Side-chain swaps in a minibinder against an ABC transporter ATP-binding protein

The target was a Methylophilaceae sequence annotated as an ABC transporter ATP-binding protein, possibly a single domain of it. The site comprised an acidic helix, neighbouring strands and loops, and the C-terminal tail. All structures and binding outcomes were computed, and none came from an assay.

Target sequence: MSETRQPVHRNLEGEQEYVAAISEVIEKAQRTLHIFDIDLSSAGYQSVQRYEALRDFMVRSRNSTLVFVLHDTAYFERYCPRLMNLLKLYSHRISVLQTQEQGRSANDPFLIADEMHYVHRFHADGTRSKVGWDDHAGASALDERFQQLLETAQPAVSATTLGL

Starting 88-residue minibinder: SVESFTRRERAAALILYAQQAGALRASGGRGRSLDGLVERVVRSPRAGRLFIDAARRVARDPDFSPERRRAAEVLLELLLEERRRRAR

A model of the two together, with the target as the first chain:
């Protein structure tokens, strides 16, 4: 039983703190990661370190799931080859979806782990963000936003066609 | 009834659909809602069987989380209802 059940959150300033906070939250994640971003061009997703962290997350539990919701998949596909390989290896537990319609107006990237840990960048072009730990209320609010993005989203990465 | 599924349940089913499409190397059904994706898949008897079997397997496996099993139950019921609709 975890001894740290009290919600903790901290305001962050600048890209370096944001990238570090994402790494910390991914490292703690056990079962679910929900990630909304514009295109993954920030936050170090092309790096070996980010790949290794997400790979370790997928290995931590055989039932873990990773979901990306992006406005644009081109950067991910072109500049994140390690993550693309991870997607192929774990295609039954990793999903990439693209926002549609009103969901495309969202401009505040966020990551949610295990419905209780999160990083929230208040504006994609801004410098301020927030990290939360054991904060079910904060994570639930972001998860509700994630569900709203999913209402019109569509699968974005597909390997083959069954003739559909 | 499929009309009573919540927004959260339908979002979880969409995620599971995307994962099953990836695992089965199927098209993601670009530009479609979950209902449109289900309709498209069931239109092909072979694809429909594969997706139904995959969803049933997840729904029945106690090694999956309750949330993932529930998503599979939702997706399975959507697929089965669409198959019944086509048979009418």
């Amino acid at each position: 039983m975890s001894e740290t059940r009290q919600p903790v959150h901290r305001n962050l300033e600048g890209e370096q703190e944001y990238v570090a906070a994402i790494s910390e939250v991914i490292e703690k994640a056990q079962r679910t990661l929900h990630i909304f971003d514009i295109d993954l061009s920030s936050a170090g997703y092309q790096s070996v370190q980010r790949y290794e962290a997400l790979r370790d997350f997928m290995v931590r539990s055989r039932n873990s799931t990773l979901v990306f919701v992006l406005h644009d998949t081109a950067y991910f596909e072109r500049y994140c080859p390690r993550l693309m390989n991870l997607l192929k290896l774990y295609s039954h537990r990793i999903s990439v979806l693209q926002t549609q319609e009103q969901g495309r107006s969202a401009n505040d990237p966020f990551l949610i782990a295990d419905e209780m840990h999160y990083v929230h960048r208040f504006h994609a072009d801004g410098t301020r963000s927030k990290v939360g730990w054991d904060d079910h209320a904060g994570a639930s609010a972001l998860d509700e936003r994630f569900q709203q993005l999913l209402e019109t989203a569509q699968p974005a990465v597909s390997a083959t066609t069954l003739g559909l | 009834s499929v009309e009573s599924f919540t927004r959260r349940e339908r979002a979880a089913a969409l995620i599971l659909y995307a994962q099953q499409a990836g695992a089965l190397r199927a098209s993601g059904g670009r530009g479609r809602s979950l209902d449109g994706l289900v309709e498209r898949v069931v239109r092909s008897p072979r694809a429909g069987r594969l997706f139904i079997d995959a969803a049933r397997r997840v729904a029945r496996d106690p090694d999956f989380s309750p949330e993932r099993r529930r998503a599979a139950e939702v997706l399975l019921e959507l697929l089965l209802e669409e198959r019944r609709r086509r048979a009418r």

The starting design, which served as the first lead, laid its first helix across the site from target Asp143 to His92. The following loop met the tail, and binder Asp63 and Arg68 reached loops near target Arg62 and His92.

Round 1. According to the prediction, Y17L/R30M/G31A made the binder far worse at holding the target. Binder Tyr17 had packed against target Pro155, Arg30 had grazed Gln154, and the Gly31 backbone had hydrogen-bonded to Gln154. The variant could not be placed reliably. Losing the aromatic ring or stiffening the loop may have been responsible, but the swaps were not separated.

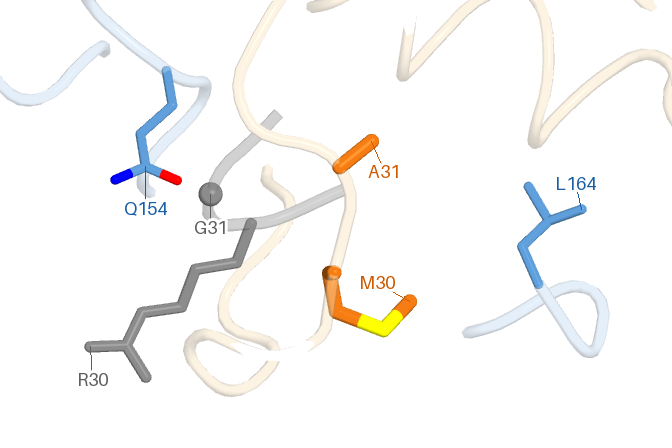
R30M and G31A overlaid on the earlier pose near target Gln154 and Leu164, with old side chains gray, new ones orange and target residues blue. Only one of the repeated predictions is pictured each time, with dashes for its possible hydrogen bonds; some don't hold up in repeat predictions, and the text doesn't count them.

Round 2. The F51V swap left the predicted affinity about the same. Binder Phe51, in the third helix, had no stable target contact, and valine only brushed target Leu162. The pose shifted: the binder gained packing on Ala156 and Leu164 but lost contacts from Ala23, Arg25 and Ala26 to His92, Thr161 and Leu162. These changes may have offset each other, and Phe51 stayed.

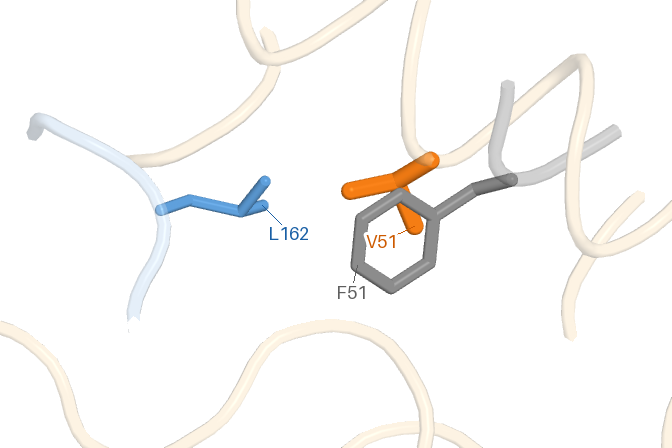
F51V beside target Leu162.

Round 3. The modelled interaction of the R8Y variant lost a great deal of strength against the current lead. Binder Arg8 had formed a salt bridge with target Asp143 and packed on Gln147; with tyrosine, no dependable pose emerged. The acidic helix probably required a positive charge here, which tyrosine could not supply.

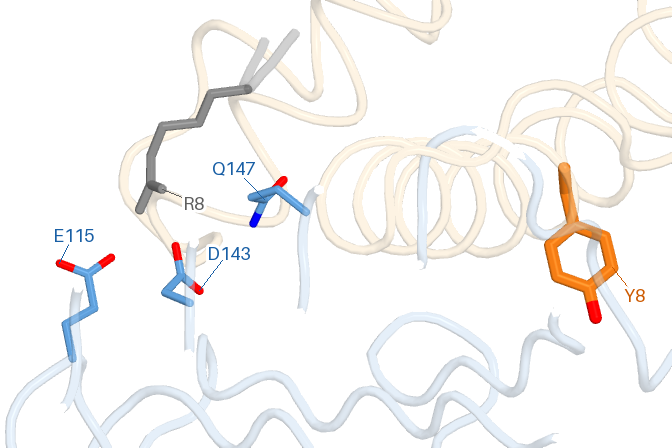
R8Y overlaid on the earlier pose near target Glu115, Asp143 and Gln147.

Round 4. F51Y was predicted to be roughly affinity-neutral and was not retained. Like phenylalanine, tyrosine made no lasting target contact. Elsewhere, binder Arg30 gained packing and a hydrogen bond at target Ala156, while Ile15 lost its backbone hydrogen bond to Ser95. Together with round 2, this suggested that position 51 contributed little.

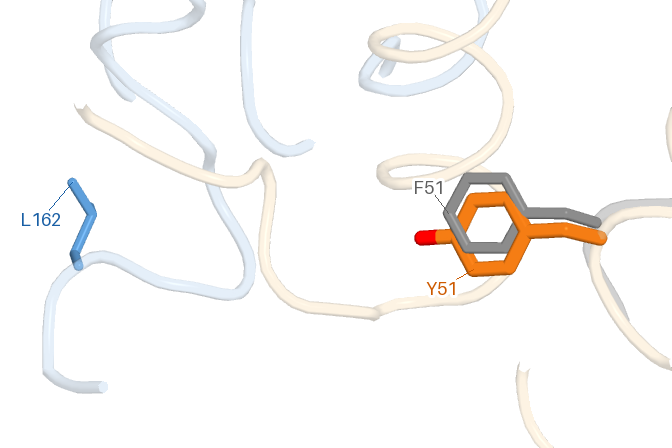
F51Y beside target Leu162.

Round 5. With R32A/R68L, the binder was predicted to hold the target far less well. Binder Arg32 had only skimmed target Gln154, whereas Arg68, in the fourth helix, had hydrogen-bonded to the His92 backbone. The variant had no trustworthy pose. Leucine could not donate that bond, although the loss of Arg32 may also have mattered.

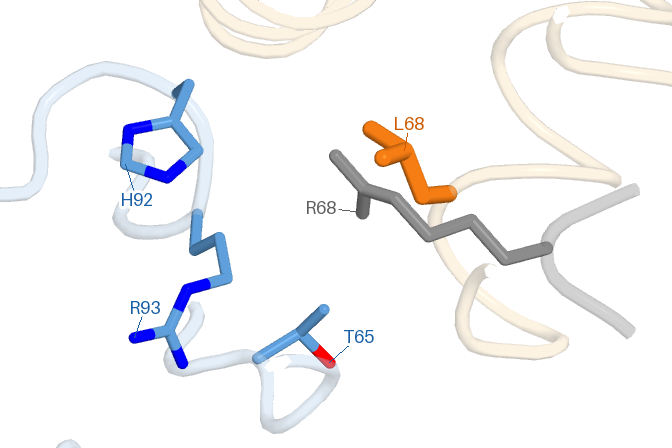
R68L overlaid on the earlier pose near target Thr65, His92 and Arg93.

Round 6. The Q19H/S27A/R68L swaps sharply decreased the computed affinity, leaving the pose uncertain. Binder Gln19 had packed on target His92 and Arg93 and hydrogen-bonded to Ser95, while Ser27 had lightly touched the tail. A rigid histidine might not reproduce the reach of glutamine, but R68L again removed the side chain that bonded to His92, so the cause remained open.

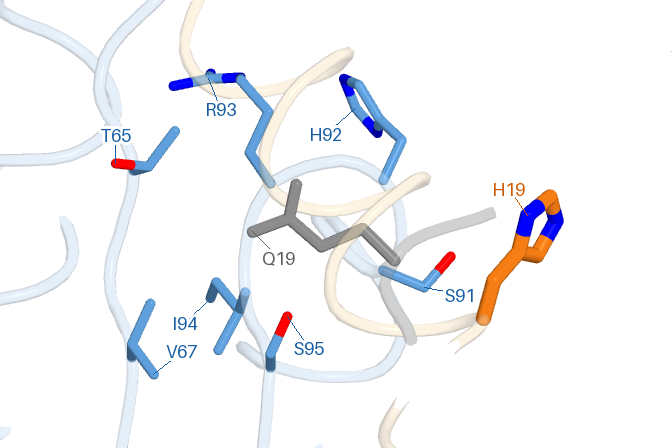
Q19H overlaid on the earlier pose near target His92, Arg93 and Ser95.

Round 7. The G22I/R25G variant gained predicted strength and became the current lead. Binder Gly22, in the first helix, had scarcely reached target Ser91; isoleucine packed on both Ser91 and Leu162. Arg25 had made backbone hydrogen bonds with Thr160 and Thr161, whereas glycine merely grazed Ala159. Contacts from binder Ala23, Ala26 and Gly28 also disappeared. The new hydrophobic packing plausibly outweighed these losses, though neither swap was tested alone.

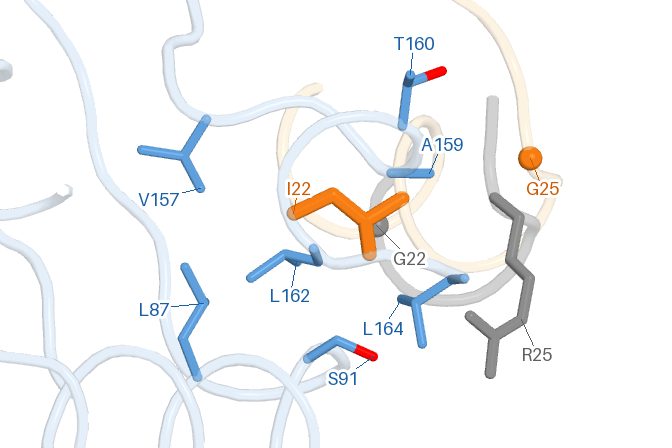
G22I and R25G near target Ser91, Ala159, Thr160 and Leu162.

Round 8. L14F/I15V was a strongly affinity-reducing change in the model. Binder Leu14 had packed on target Leu97 and Pro155, and Ile15 on Val67 and Leu150, with its backbone bonded to Ser95. No reliable pose remained. Both new residues were hydrophobic, suggesting that this patch also demanded the proper size and shape at one or both positions.

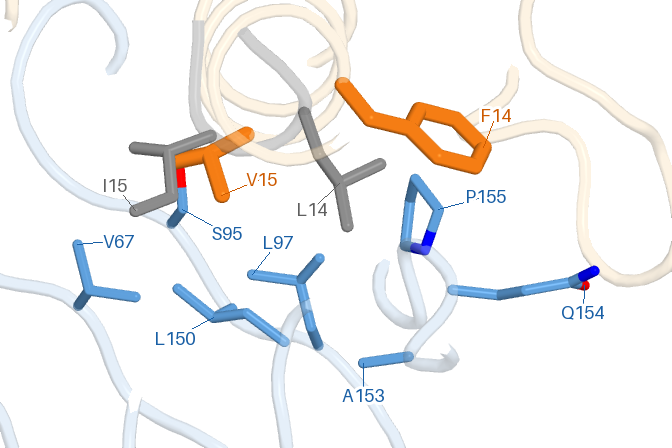
L14F and I15V near target Val67, Leu97, Leu150 and Pro155.

Round 9. According to the prediction, R8H left the binder much worse at holding the target. In the current lead, binder Arg8 formed salt bridges with target Asp143 and Glu144 and packed on Gln147. The histidine variant could not be positioned with confidence. Histidine is shorter and mostly uncharged at neutral pH, so, like tyrosine, it probably failed to complement the carboxylates.

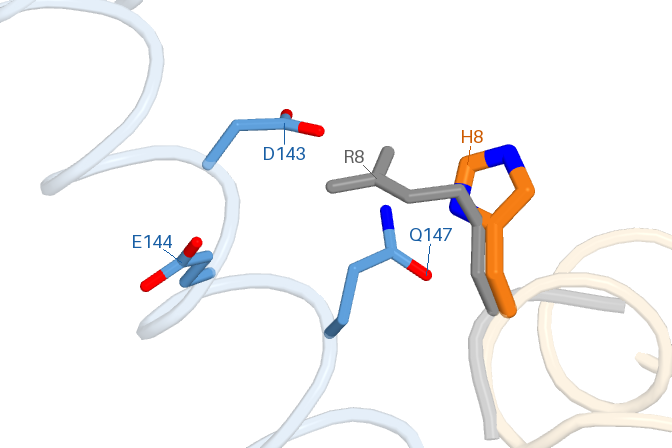
R8H near target Asp143, Glu144 and Gln147.

Round 10. The A18S swap did not appreciably alter the computed affinity and was not kept. Binder Ala18 had packed on target Pro155; serine preserved this and added a hydrogen bond to Ser95. That bond may only have repaid the cost of taking a hydroxyl out of water.

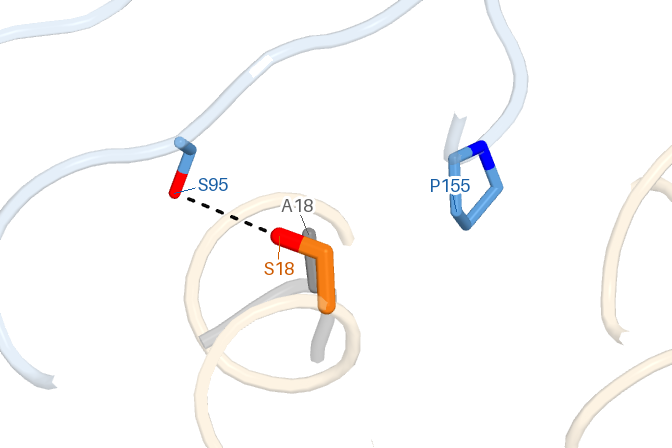
A18S near target Ser95 and Pro155.

Round 11. The modelled interaction of R8Y/A11I was far weaker than that of the current lead, with no settled pose. Binder Arg8 had paired with the acidic helix, and Ala11 had packed on target Leu150. Because R8Y alone had been similarly damaging, this round revealed little about isoleucine at position 11.

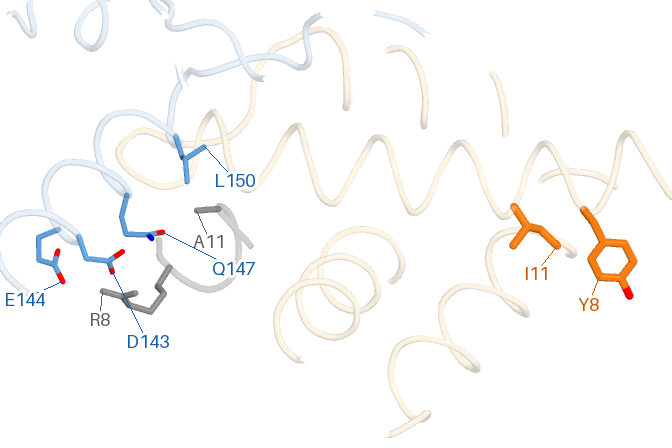
R8Y and A11I overlaid on the earlier pose near target Asp143, Glu144, Gln147 and Leu150.

Round 12. L14A/I15W was predicted to reduce affinity severely, and its placement was unresolved. Alanine probably fell short of target Leu97 and Pro155, which binder Leu14 had covered, and tryptophan may have crowded the space Ile15 filled by Val67. Reversing the size changes of round 8 therefore fared no better.

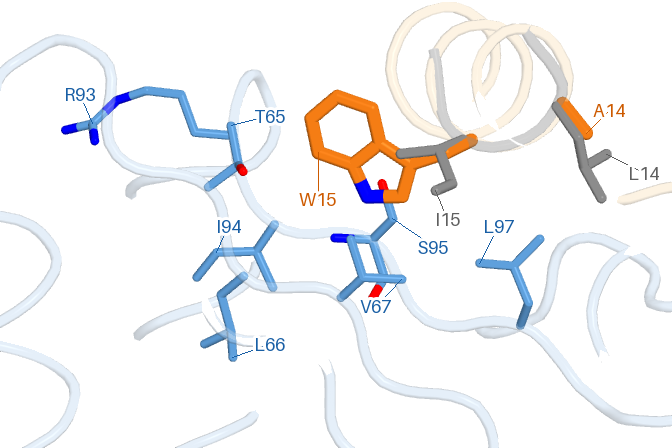
L14A and I15W overlaid on the earlier pose near target Val67, Ser95 and Leu97.

Round 13. A18S/A23R/D63E made the binder better at holding the target in the prediction, and all three swaps were carried forward. Binder Ser18 packed on target Pro155 as alanine had, and position 23 had no stable contact before or after. Glu63 kept the backbone hydrogen bond to Asn63 and formed a salt bridge with Arg62, which Asp63 had made in the starting design but not in the round 7 lead. Binder Ile15 and Arg68 lost their hydrogen bonds to Ser95 and His92. The longer reach of glutamate was a plausible source of the gain, but it was not isolated.

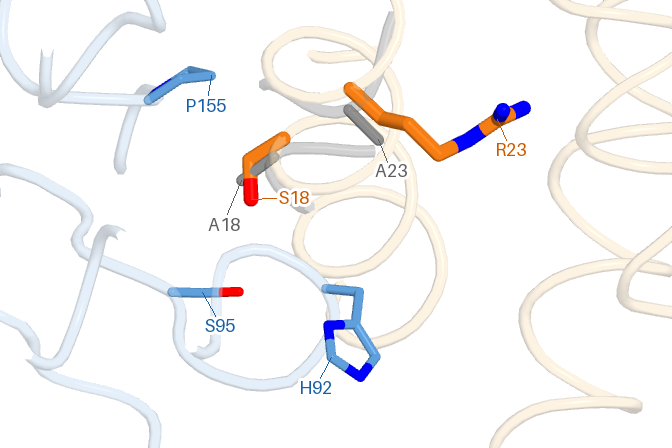
A18S and A23R near target His92, Ser95 and Pro155.

Round 14. The G25F swap greatly decreased the predicted affinity. Binder Gly25 had hardly touched target Ala159, whereas phenylalanine packed on Ala159 and Leu164. Binder Ile22 traded Ala159 for Ser91, Gln19 gained packing on Arg93, and Ile15 regained its bond to Ser95. These contacts did not explain the decline; the loop may have accommodated a rigid ring less easily than glycine or flexible arginine.

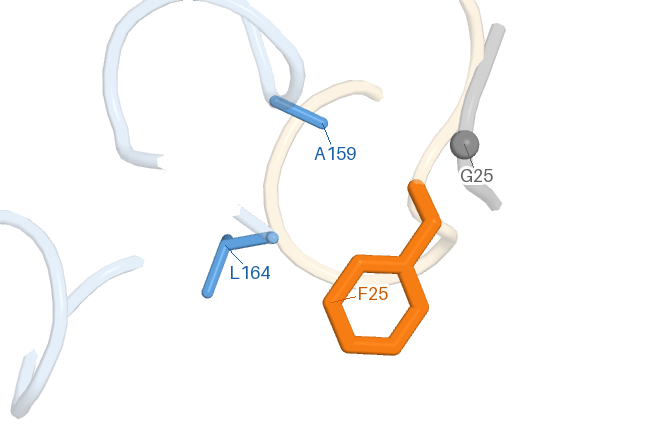
G25F near target Ala159 and Leu164.

Round 15. The L37F variant lost computed strength against the current lead. Binder Leu37, in the second helix, had packed on target Pro155, and phenylalanine extended this to Gln154. The broader contact did not account for the loss, though the larger ring may have fitted less comfortably.

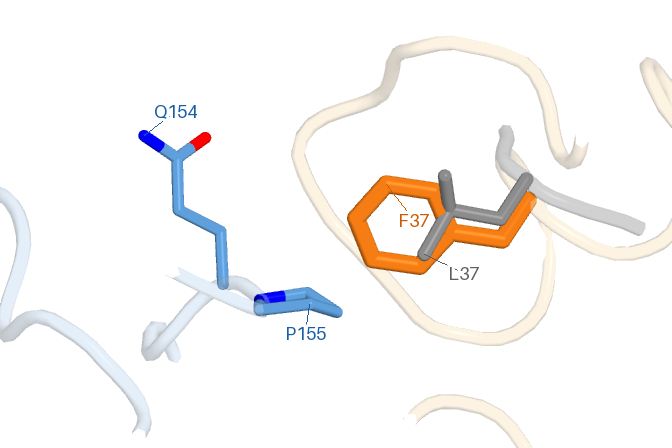
L37F near target Gln154 and Pro155.

Round 16. R7M/L14I/R68G was strongly affinity-reducing in the model and gave no credible pose. Binder Arg7 had formed salt bridges with target Glu144 and Glu151, Leu14 had packed on Leu97 and Pro155, and Arg68 had rested against Arg93. The swaps removed charge, altered branching and deleted a side chain, and any of these could have contributed.

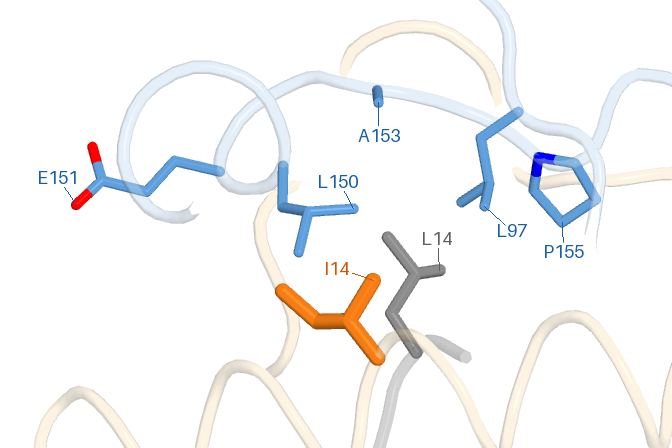
L14I near target Leu97, Leu150 and Pro155.

Round 17. According to the prediction, A11N made the binder far better at holding the target, and the variant became the current lead. Binder Ala11 had only packed on target Leu150. Asparagine kept this contact and hydrogen-bonded to both the side chain and backbone of Gln147. Its short amide apparently suited the boundary between the polar helix surface and the hydrophobic patch.

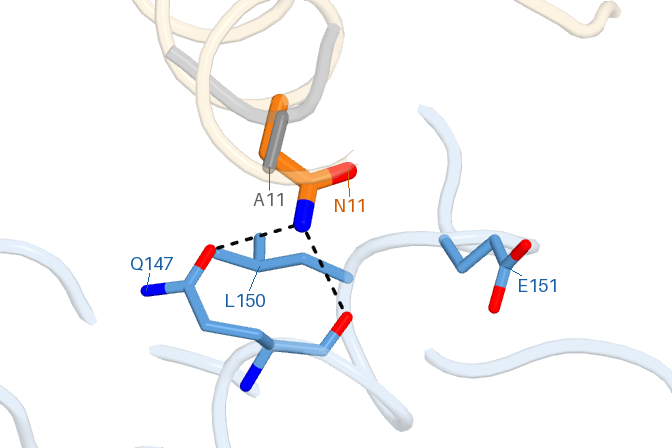
A11N near target Gln147, Leu150 and Glu151.

Round 18. The N11L/I22V/E63G swaps markedly decreased the computed affinity, and the pose became unreliable. Leucine lacked the amide with which binder Asn11 bonded to target Gln147, valine offered less surface than Ile22 had against Ser158 and Leu162, and glycine could not replace the Glu63 salt bridge with Arg62. Their separate effects were unknown.

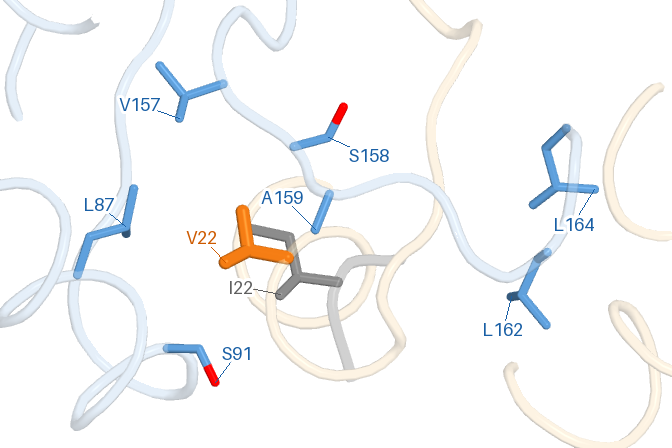
I22V near target Ser158, Ala159 and Leu162.

The best design overall came from round 17 and carried A11N/A18S/G22I/A23R/R25G/D63E. It had a confidently modelled interface and was predicted to bind far better than the starting design.

Final sequence: SVESFTRRERNAALILYSQQAIRLGASGGRGRSLDGLVERVVRSPRAGRLFIDAARRVARDPEFSPERRRAAEVLLELLLEERRRRAR

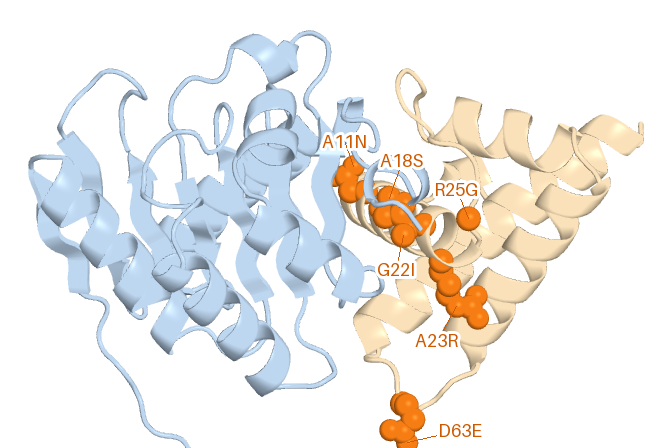
The final complex, with the target pale blue, the binder pale orange and side chains that differ from the start as orange spheres.

The predictions favored a binder whose first helix matched each part of the site in turn. Binder Arg7 and Arg8 met target Asp143 and Glu144, Asn11 bonded to Gln147, and aliphatic Leu14 and Ile15 covered Leu97, Pro155 and Val67. A small residue at 18 and Gln19 lay by Ser95, and hydrophobic Ile22 met the tail at Leu162. Outside that helix, the models favored Leu37 on target Pro155, loop hydrogen bonds from binder positions 30 to 32 to Gln154 and Ala156, and glutamate at 63 opposite Arg62.

Single swaps gave the firmest support to arginine at 8 and asparagine at 11; the other preferences rested largely on contacts or combined swaps. The predictions disfavored tyrosine or histidine at 8, phenylalanine at 25 or 37, and resizing the 14/15 pair, even where a swap added contacts.